Target, the bacterial 5-oxoprolinase subunit PxpB: MTRVRLVWSSERSVHLMVPAEGDASPGLRVARVAAALRSARIPGVLDLTPASTTIQIELDPHAPDPEAVANRSLTIAERALAANARAAPTREISVPVCYDADLGPDLASLAADAGMHPKEAAKRHASDAYAVRFLGFSPGFAYLDGLAPELHAPRLGTPRTRVPAGSVGIAGSRTGIYPQATPGGWRLIGATPLRVFDASRERPSLFEPGDRVRFHAVTRAAFDEIAAEQGRRDDD

Starting minibinder: SDEEEEKEELEDEAFNEMKKLYEKYQKAGKKNREENIKKFKKQMQKIIDKYKEVSPLLEDLKDQGVANLQ

Modelled complex:
Amino acid sequence: MTRVRLVWSSERSVHLMVPAEGDASPGLRVARVAAALRSARIPGVLDLTPASTTIQIELDPHAPDPEAVANRSLTIAERALAANARAAPTREISVPVCYDADLGPDLASLAADAGMHPKEAAKRHASDAYAVRFLGFSPGFAYLDGLAPELHAPRLGTPRTRVPAGSVGIAGSRTGIYPQATPGGWRLIGATPLRVFDASRERPSLFEPGDRVRFHAVTRAAFDEIAAEQGRRDDD
Amino acid sequence: SDEEEEKEELEDEAFNEMKKLYEKYQKAGKKNREENIKKFKKQMQKIIDKYKEVSPLLEDLKDQGVANLQ
Repeated sequence: MTRVRLVWSSERSVHLMVPAEGDASPGLRVARVAAALRSARIPGVLDLTPASTTIQIELDPHAPDPEAVANRSLTIAERALAANARAAPTREISVPVCYDADLGPDLASLAADAGMHPKEAAKRHASDAYAVRFLGFSPGFAYLDGLAPELHAPRLGTPRTRVPAGSVGIAGSRTGIYPQATPGGWRLIGATPLRVFDASRERPSLFEPGDRVRFHAVTRAAFDEIAAEQGRRDDD
Repeated sequence: SDEEEEKEELEDEAFNEMKKLYEKYQKAGKKNREENIKKFKKQMQKIIDKYKEVSPLLEDLKDQGVANLQ
């Protein structure tokens, strides 16, 4: 339970008591509350002094309603802690990928351009840790940082009219996963059986900015088994 | 390298501008959809032109936005 409390220390000074229990370290939670309070630019707040589990708020002695300023600060702090609980700071998501040629029709040509066998290119792609830089506008489409330079490749000259959902691709210095069947020009190197976007889930997108991502190669049989567990349909 | 860091900063700036623009049109909903998509395309193209030294990522984002606003 995360409830922030106000404790007055003088007519001009109030402390926000940030609960010791929570999803993140006490110091991180205090830092997030302090950042939210600074961003709000609350009239009547002269200064904010964060400590390990508290934030001291220094009030303008000429402000007409110091209790209203304190209560607004409390509301903002509680909202910042609620937002922090939703935005879990460090997750690592393991993504199974089948790199078979029928699921990754551009793997062989991309590998040849890089001077590698297709199995070496797939292994190289799966070896690195990636980070979600941002989400694109197609729901669930995450743009991943961390692609090895030898795997960088331009988009296809002629885009495909249909890229299946779950296709794993490379374009420029980025790798990513198509969340839905769409036209697209990324070079396709494999596919994941995971649903990276599902509007029925509480969190529809599998990925959020800041997530760490690792790929791991799976056989076609394992791909098919995981897809059945996910309820995926080929026509998606 | 300093050059890669500068490109990443430019990409972040461009993405943030495009995101703000996309959210504006997403919130407008489906009223006047055809006209709003035309305006969205034009404004996205202005951002692409402003940040033309960064990757084709921006064209991708424009295309995704158009498809989603349909």

The structures and binding outcomes here are all computed predictions, with no experimental measurement behind them.

## Mutant 1

Is F15V/G65L a favourable change for binding?

Prediction: No, strongly unfavourable. In the starting design, binder Phe15 (helix 1) rests against target Phe134, and binder Gly65 (helix 3) grazes target Phe137. The mutant cannot be placed reliably. Losing the ring or crowding the glycine's space could be responsible. The starting design remains the baseline.

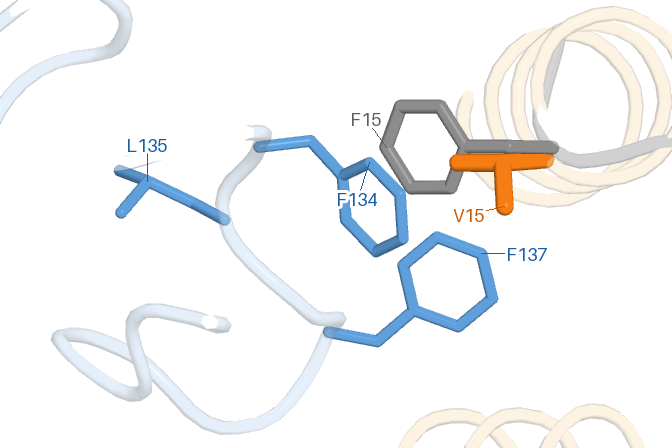
F15V overlaid on the earlier pose near target Phe134, Leu135 and Phe137, with the old side chain gray, the new orange and target residues blue. In every panel, a dashed line is a polar contact in that particular model; the discussion ignores those that don't recur across predictions.

## Mutant 2

Does the binder bind worse than the baseline after P56E?

Prediction: No, it binds far better. In helix 3, Pro56 only brushes target Arg155. Glu56 lies along that arginine and hydrogen-bonds to the target's Gly172 backbone, while the pose shifts and binder Asp60 settles against target Tyr143. A long acidic side chain plausibly suits this positively charged spot. This becomes the baseline.

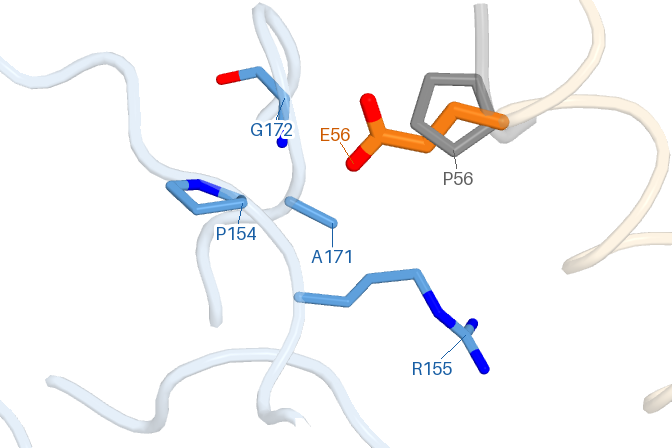
P56E near target Arg155 and Gly172, with the old binder overlaid on the new pose.

## Mutant 3

What happens to binding with E56S/D60E?

Prediction: It probably deteriorates sharply. Ser56 loses the bond to target Gly172 and hardly reaches Arg155. Glu60 keeps the salt bridge to target Arg155 but trades hydrogen bonds with Tyr143 and Trp186 for one with Tyr178. Preserving the charge at 60 does not preserve its contacts, though either substitution could explain the drop.

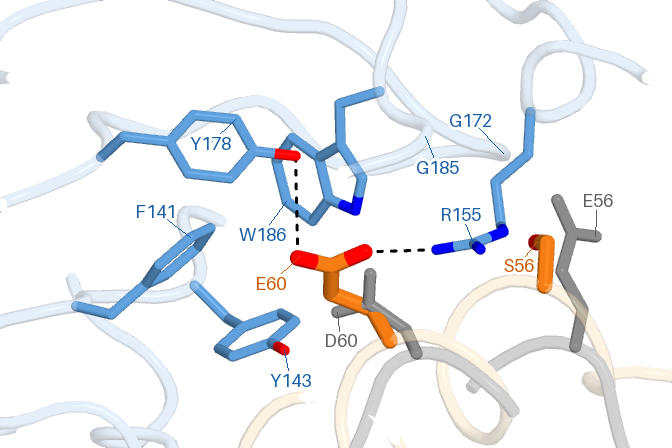
D60E and E56S with target Tyr143, Arg155, Gly172, Tyr178 and Trp186.

## Mutant 4

Should M18W/N68Q go into affinity maturation?

Prediction: No; it seems to undermine binding severely. In the baseline, Met18 (helix 1) touches target Phe137, and Asn68 (helix 3) hydrogen-bonds to target Ser138. No dependable binding arrangement emerges for the mutant. Tryptophan may be too bulky, but its effect is not isolated.

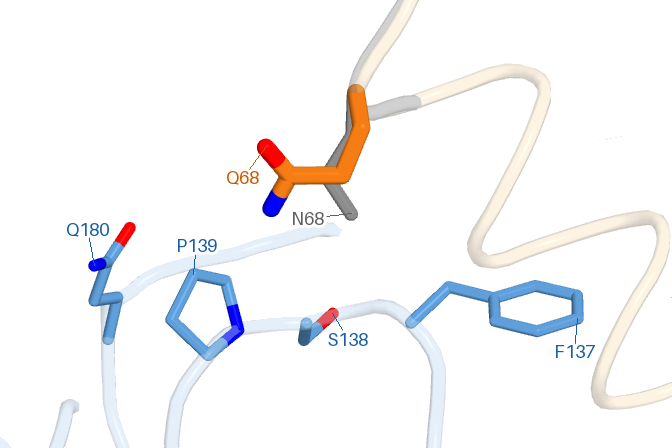
N68Q overlaid on the earlier pose near target Phe137, Ser138 and Pro139.

## Mutant 5

How would binding shift with D12E/D60N?

Prediction: It would likely weaken greatly. Lengthening Asp12 in helix 1 forfeits its salt bridge to target Arg133. Asn60 hydrogen-bonds to target Tyr143, Arg155 and Trp186, but lacks the charge for a salt bridge. The lost charge pairs probably outweigh a new contact between binder Glu59 and target Arg155.

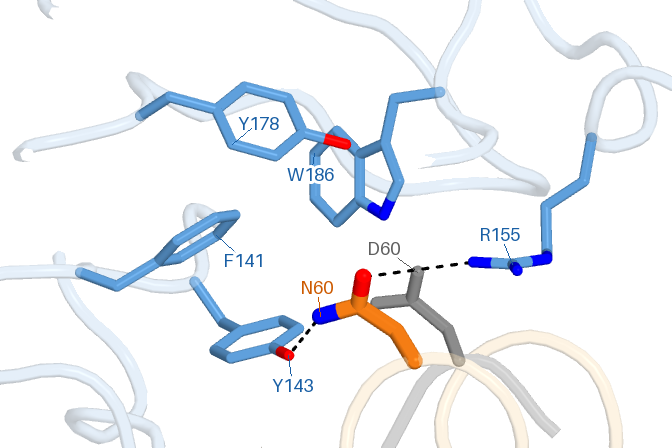
D60N among target Tyr143, Arg155 and Trp186.

## Mutant 6

Is L61I beneficial for engaging the target?

Prediction: No, it is highly detrimental. Leu61 in helix 3 nestles against target Phe137 and Tyr143. Isoleucine keeps both and adds Phe134, so the contacts do not explain the loss. The pose moves, perhaps because branching nearer the backbone fits these rings poorly.

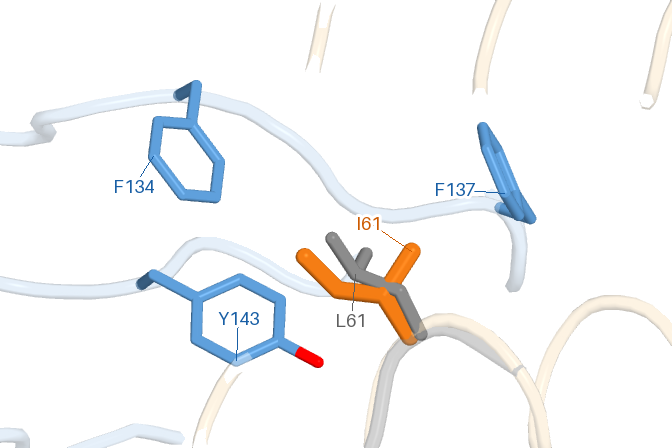
L61I beside target Phe134, Phe137 and Tyr143, with the old binder overlaid on the new pose.

## Mutant 7

Is E8I/E11D a favourable change?

Prediction: No, unfavourable. In helix 1, Ile8 retains a backbone hydrogen bond to target Arg133 but loses the glutamate's salt bridge and side-chain contact. Asp11 still pairs with target Arg174, while binder Met18 leaves target Phe137. The missing charge at 8 is a possible cause.

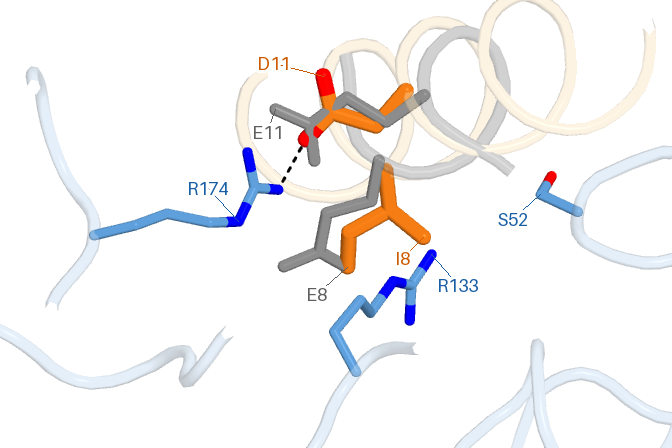
E8I and E11D with target Ser52, Arg133 and Arg174.

## Mutant 8

Is binding worse than the baseline after E8Q/E56Y?

Prediction: Yes, it is worse. Gln8 replaces the salt bridge to target Arg133 with a hydrogen bond. Tyr56 leans on target Arg155 and Gly172, bonding to Ser173 instead of the Gly172 backbone. Both substitutions remove a negative charge beside an arginine, which may explain the decline.

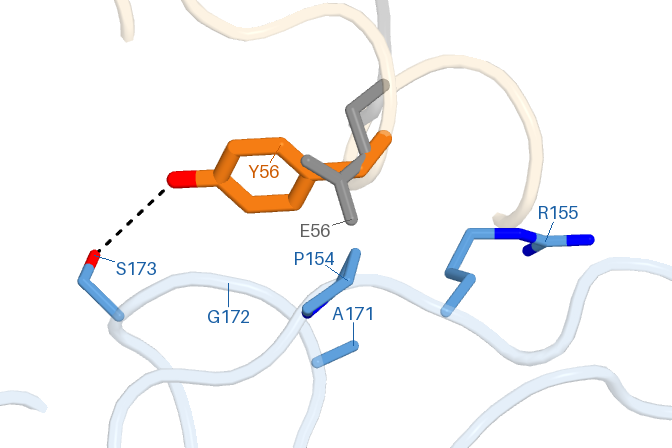
E56Y near target Arg155, Gly172 and Ser173.

## Mutant 9

What happens to binding with E13S/M18D?

Prediction: It probably deteriorates badly. Glu13 in helix 1 has no persistent target contact, whereas Met18 meets target Phe137. The mutant's position on the target is uncertain. A charge beside that nonpolar ring is the likelier problem, although serine could also destabilise the helix.

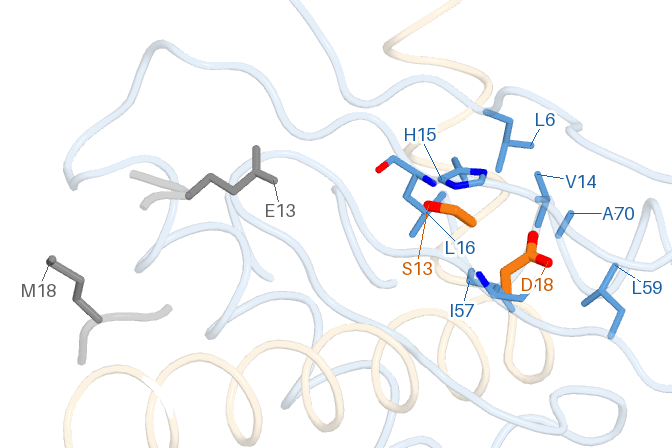
M18D and E13S overlaid on the earlier pose, with target residues including Val14, His15 and Leu16.

## Mutant 10

Should F15M/Y22F go into affinity maturation?

Prediction: Optional; binding seems unaffected. Met15 keeps contact with target Phe134 and also reaches Phe137. Further along helix 1, Phe22 meets target Phe137 as the tyrosine does. Both remain large and hydrophobic, which probably suits these rings. The baseline stands.

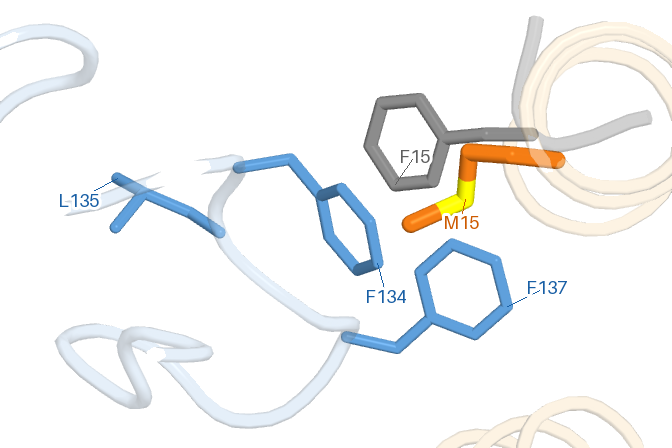
F15M beside target Phe134, Leu135 and Phe137.

## Mutant 11

How would binding shift with Y22F/N68Q?

Prediction: It would probably strengthen. Phe22 stays against target Phe137, and Gln68 rests on target Ser138 in place of the asparagine's hydrogen bond. As the pose adjusts, binder Glu11 gains a salt bridge to target Arg133, which may help. Both substitutions enter the baseline, and Gln68's presence here points toward Trp18 as the trouble in mutant 4.

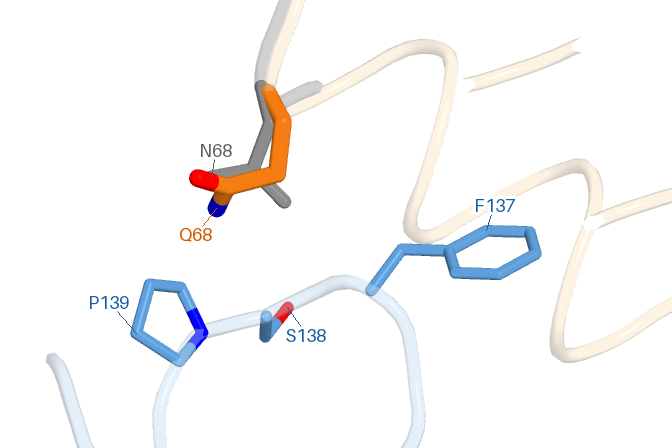
N68Q with target Phe137, Ser138 and Pro139.

## Mutant 12

Is D60Y/Q64I beneficial for engaging the target?

Prediction: No, it is severely detrimental. Baseline Asp60 pairs with target Arg155 and hydrogen-bonds to Trp186. Gln64, a helical turn away, bonds to target Tyr143 and the backbone of Phe137 and Ser138. The mutant yields no trustworthy complex, plausibly because neither replacement can reproduce this polar network.

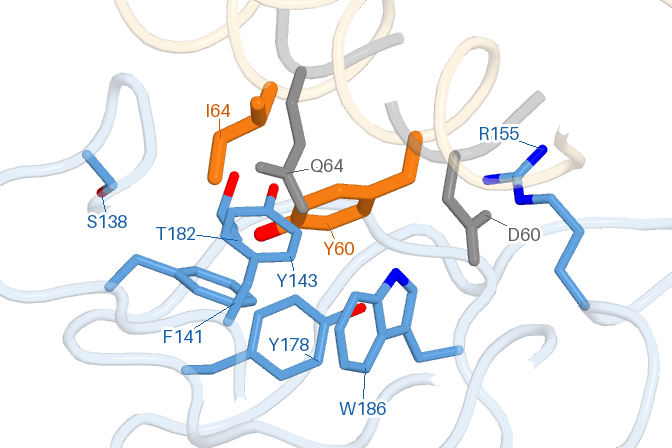
D60Y and Q64I with target Ser138, Tyr143, Arg155 and Trp186.

## Mutant 13

Is F15M alone a favourable change?

Prediction: It is neutral. Methionine takes over the contact with target Phe134, suggesting that an aromatic ring is optional here. The pose shifts and binder Glu8 releases target Arg133 without evident cost, so that pairing may be dispensable. The baseline keeps Phe15.

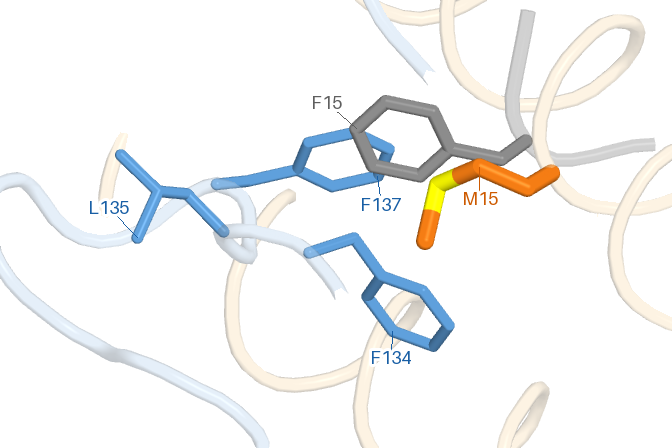
F15M near target Phe134, Leu135 and Phe137.

## Mutant 14

Is binding worse than the baseline after E9R/M18A?

Prediction: No, it is better. Position 9 in helix 1 makes no lasting target contact as either residue, and Ala18 touches target Phe137 as methionine does. The contacts leave the gain unexplained, though alanine may give the ring more room. Both substitutions join the baseline.

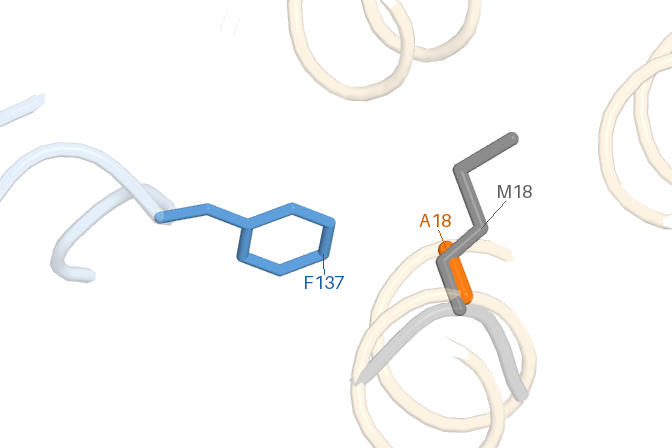
M18A beside target Phe137, with the old binder overlaid on the new pose.

## Mutant 15

What happens to binding with E56D/L61E?

Prediction: It probably deteriorates sharply. Baseline Glu56 now lies against target Arg155 and bonds to its backbone; the shorter Asp56 loses hold. Glu61 hydrogen-bonds to target Tyr143 and the Phe137 backbone, but binder Gln64 loses its own bond to that backbone, and other contacts rearrange. Short reach at 56 and a charge among aromatic rings may both hurt.

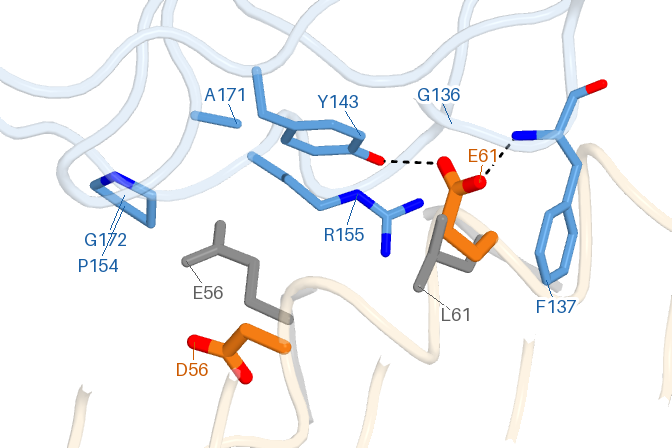
L61E and E56D with target Phe137, Tyr143 and Arg155.

## Mutant 16

Should F22Y go into affinity maturation?

Prediction: Optional; binding seems unchanged. Either ring contacts target Phe137. Binder Asp12 gains a hydrogen bond to target Thr53, while binder Ala18 loses touch with Phe137. The hydroxyl appears unimportant, hinting that Gln68 matters more in mutant 11. Phe22 stays.

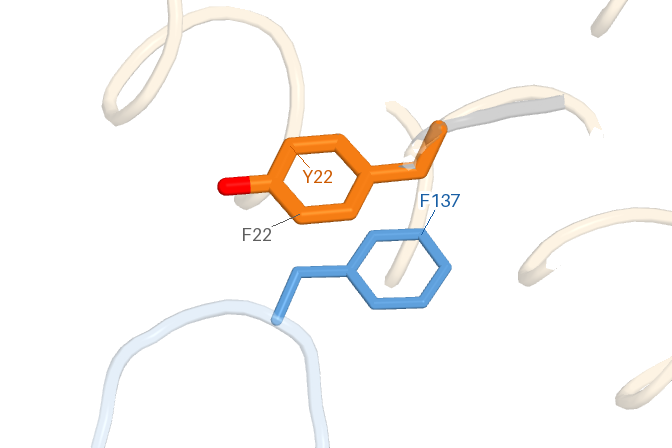
F22Y beside target Phe137, with the old binder overlaid on the new pose.

## Mutant 17

How would binding shift with E8Y/Q64D?

Prediction: It would likely weaken. Tyr8 maintains the contacts with target Arg133 and adds Thr53. Asp64 still bonds to the target backbone at Phe137 and Ser138, but no longer reaches Tyr143 or Phe141. That shortened reach is a plausible cause.

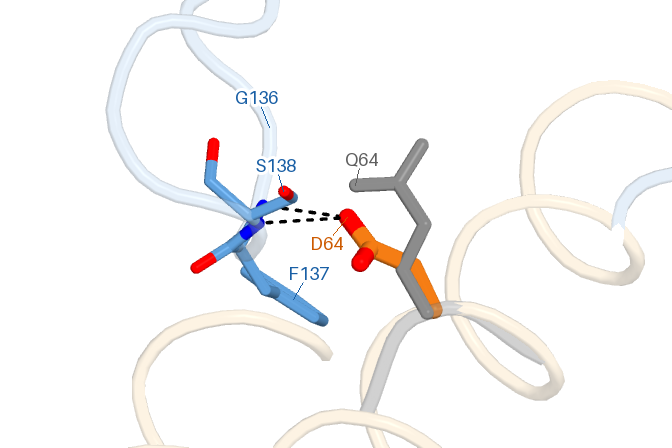
Q64D near target Gly136, Phe137 and Ser138, with the old binder overlaid on the new pose.

## Mutant 18

Is A18M/E56P beneficial for engaging the target?

Prediction: No, it is detrimental. Both positions revert to their starting residues. Met18 still touches target Phe137, but Pro56 gives up target Arg155 and merely skims Gly172. This agrees with mutant 2, although methionine may share the responsibility.

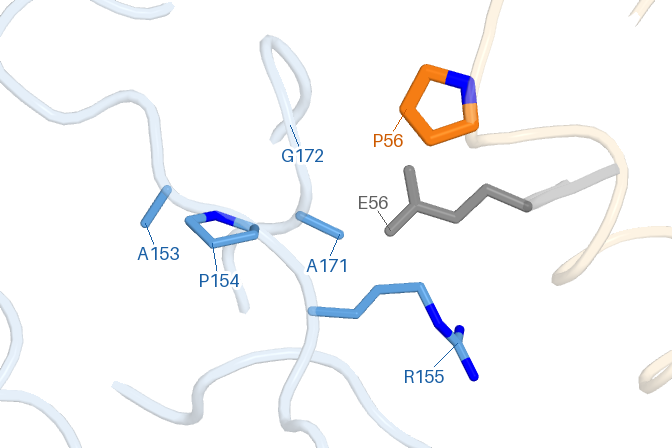
E56P near target Arg155 and Gly172.

## What the target wants

The best design is mutant 14, carrying E9R/M18A/Y22F/P56E/N68Q. It has a confidently modelled interface and is predicted to bind far better than the starting design.

Final sequence: SDEEEEKERLEDEAFNEAKKLFEKYQKAGKKNREENIKKFKKQMQKIIDKYKEVSELLEDLKDQGVAQLQ

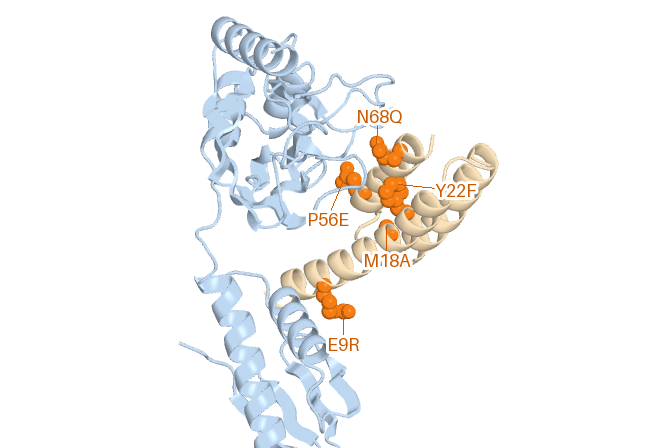
The final complex, with the target pale blue, the binder pale orange and side chains that differ from the start as orange spheres.

The predictions favour a hydrophobic centre around target Phe134, Phe137 and Tyr143. The binder covers it with Phe or Met at 15, Phe or Tyr at 22, leucines at 57 and 61, and Lys19. A small alanine suits position 18.

They also favour acidic residues facing the target's arginines. Binder Glu8, Glu11 and Asp12 meet the Arg133 and Arg174 patch, while Glu56, Asp60 and Asp63 surround Arg155. Glu56 is the clearest single gain, and Asp60 also hydrogen-bonds to target Tyr143 and Trp186. Glutamine suits 64, linking target Tyr143 to the Phe137 and Ser138 backbone, and 68, beside target Ser138 and Pro139.

The predictions argue most directly against isoleucine at 61 and proline at 56. On the weaker evidence of paired substitutions, they also discourage bulk or charge at 18, charge at 61, valine at 15, shortening Glu56 or Gln64, and replacing Asp60 even with a close relative.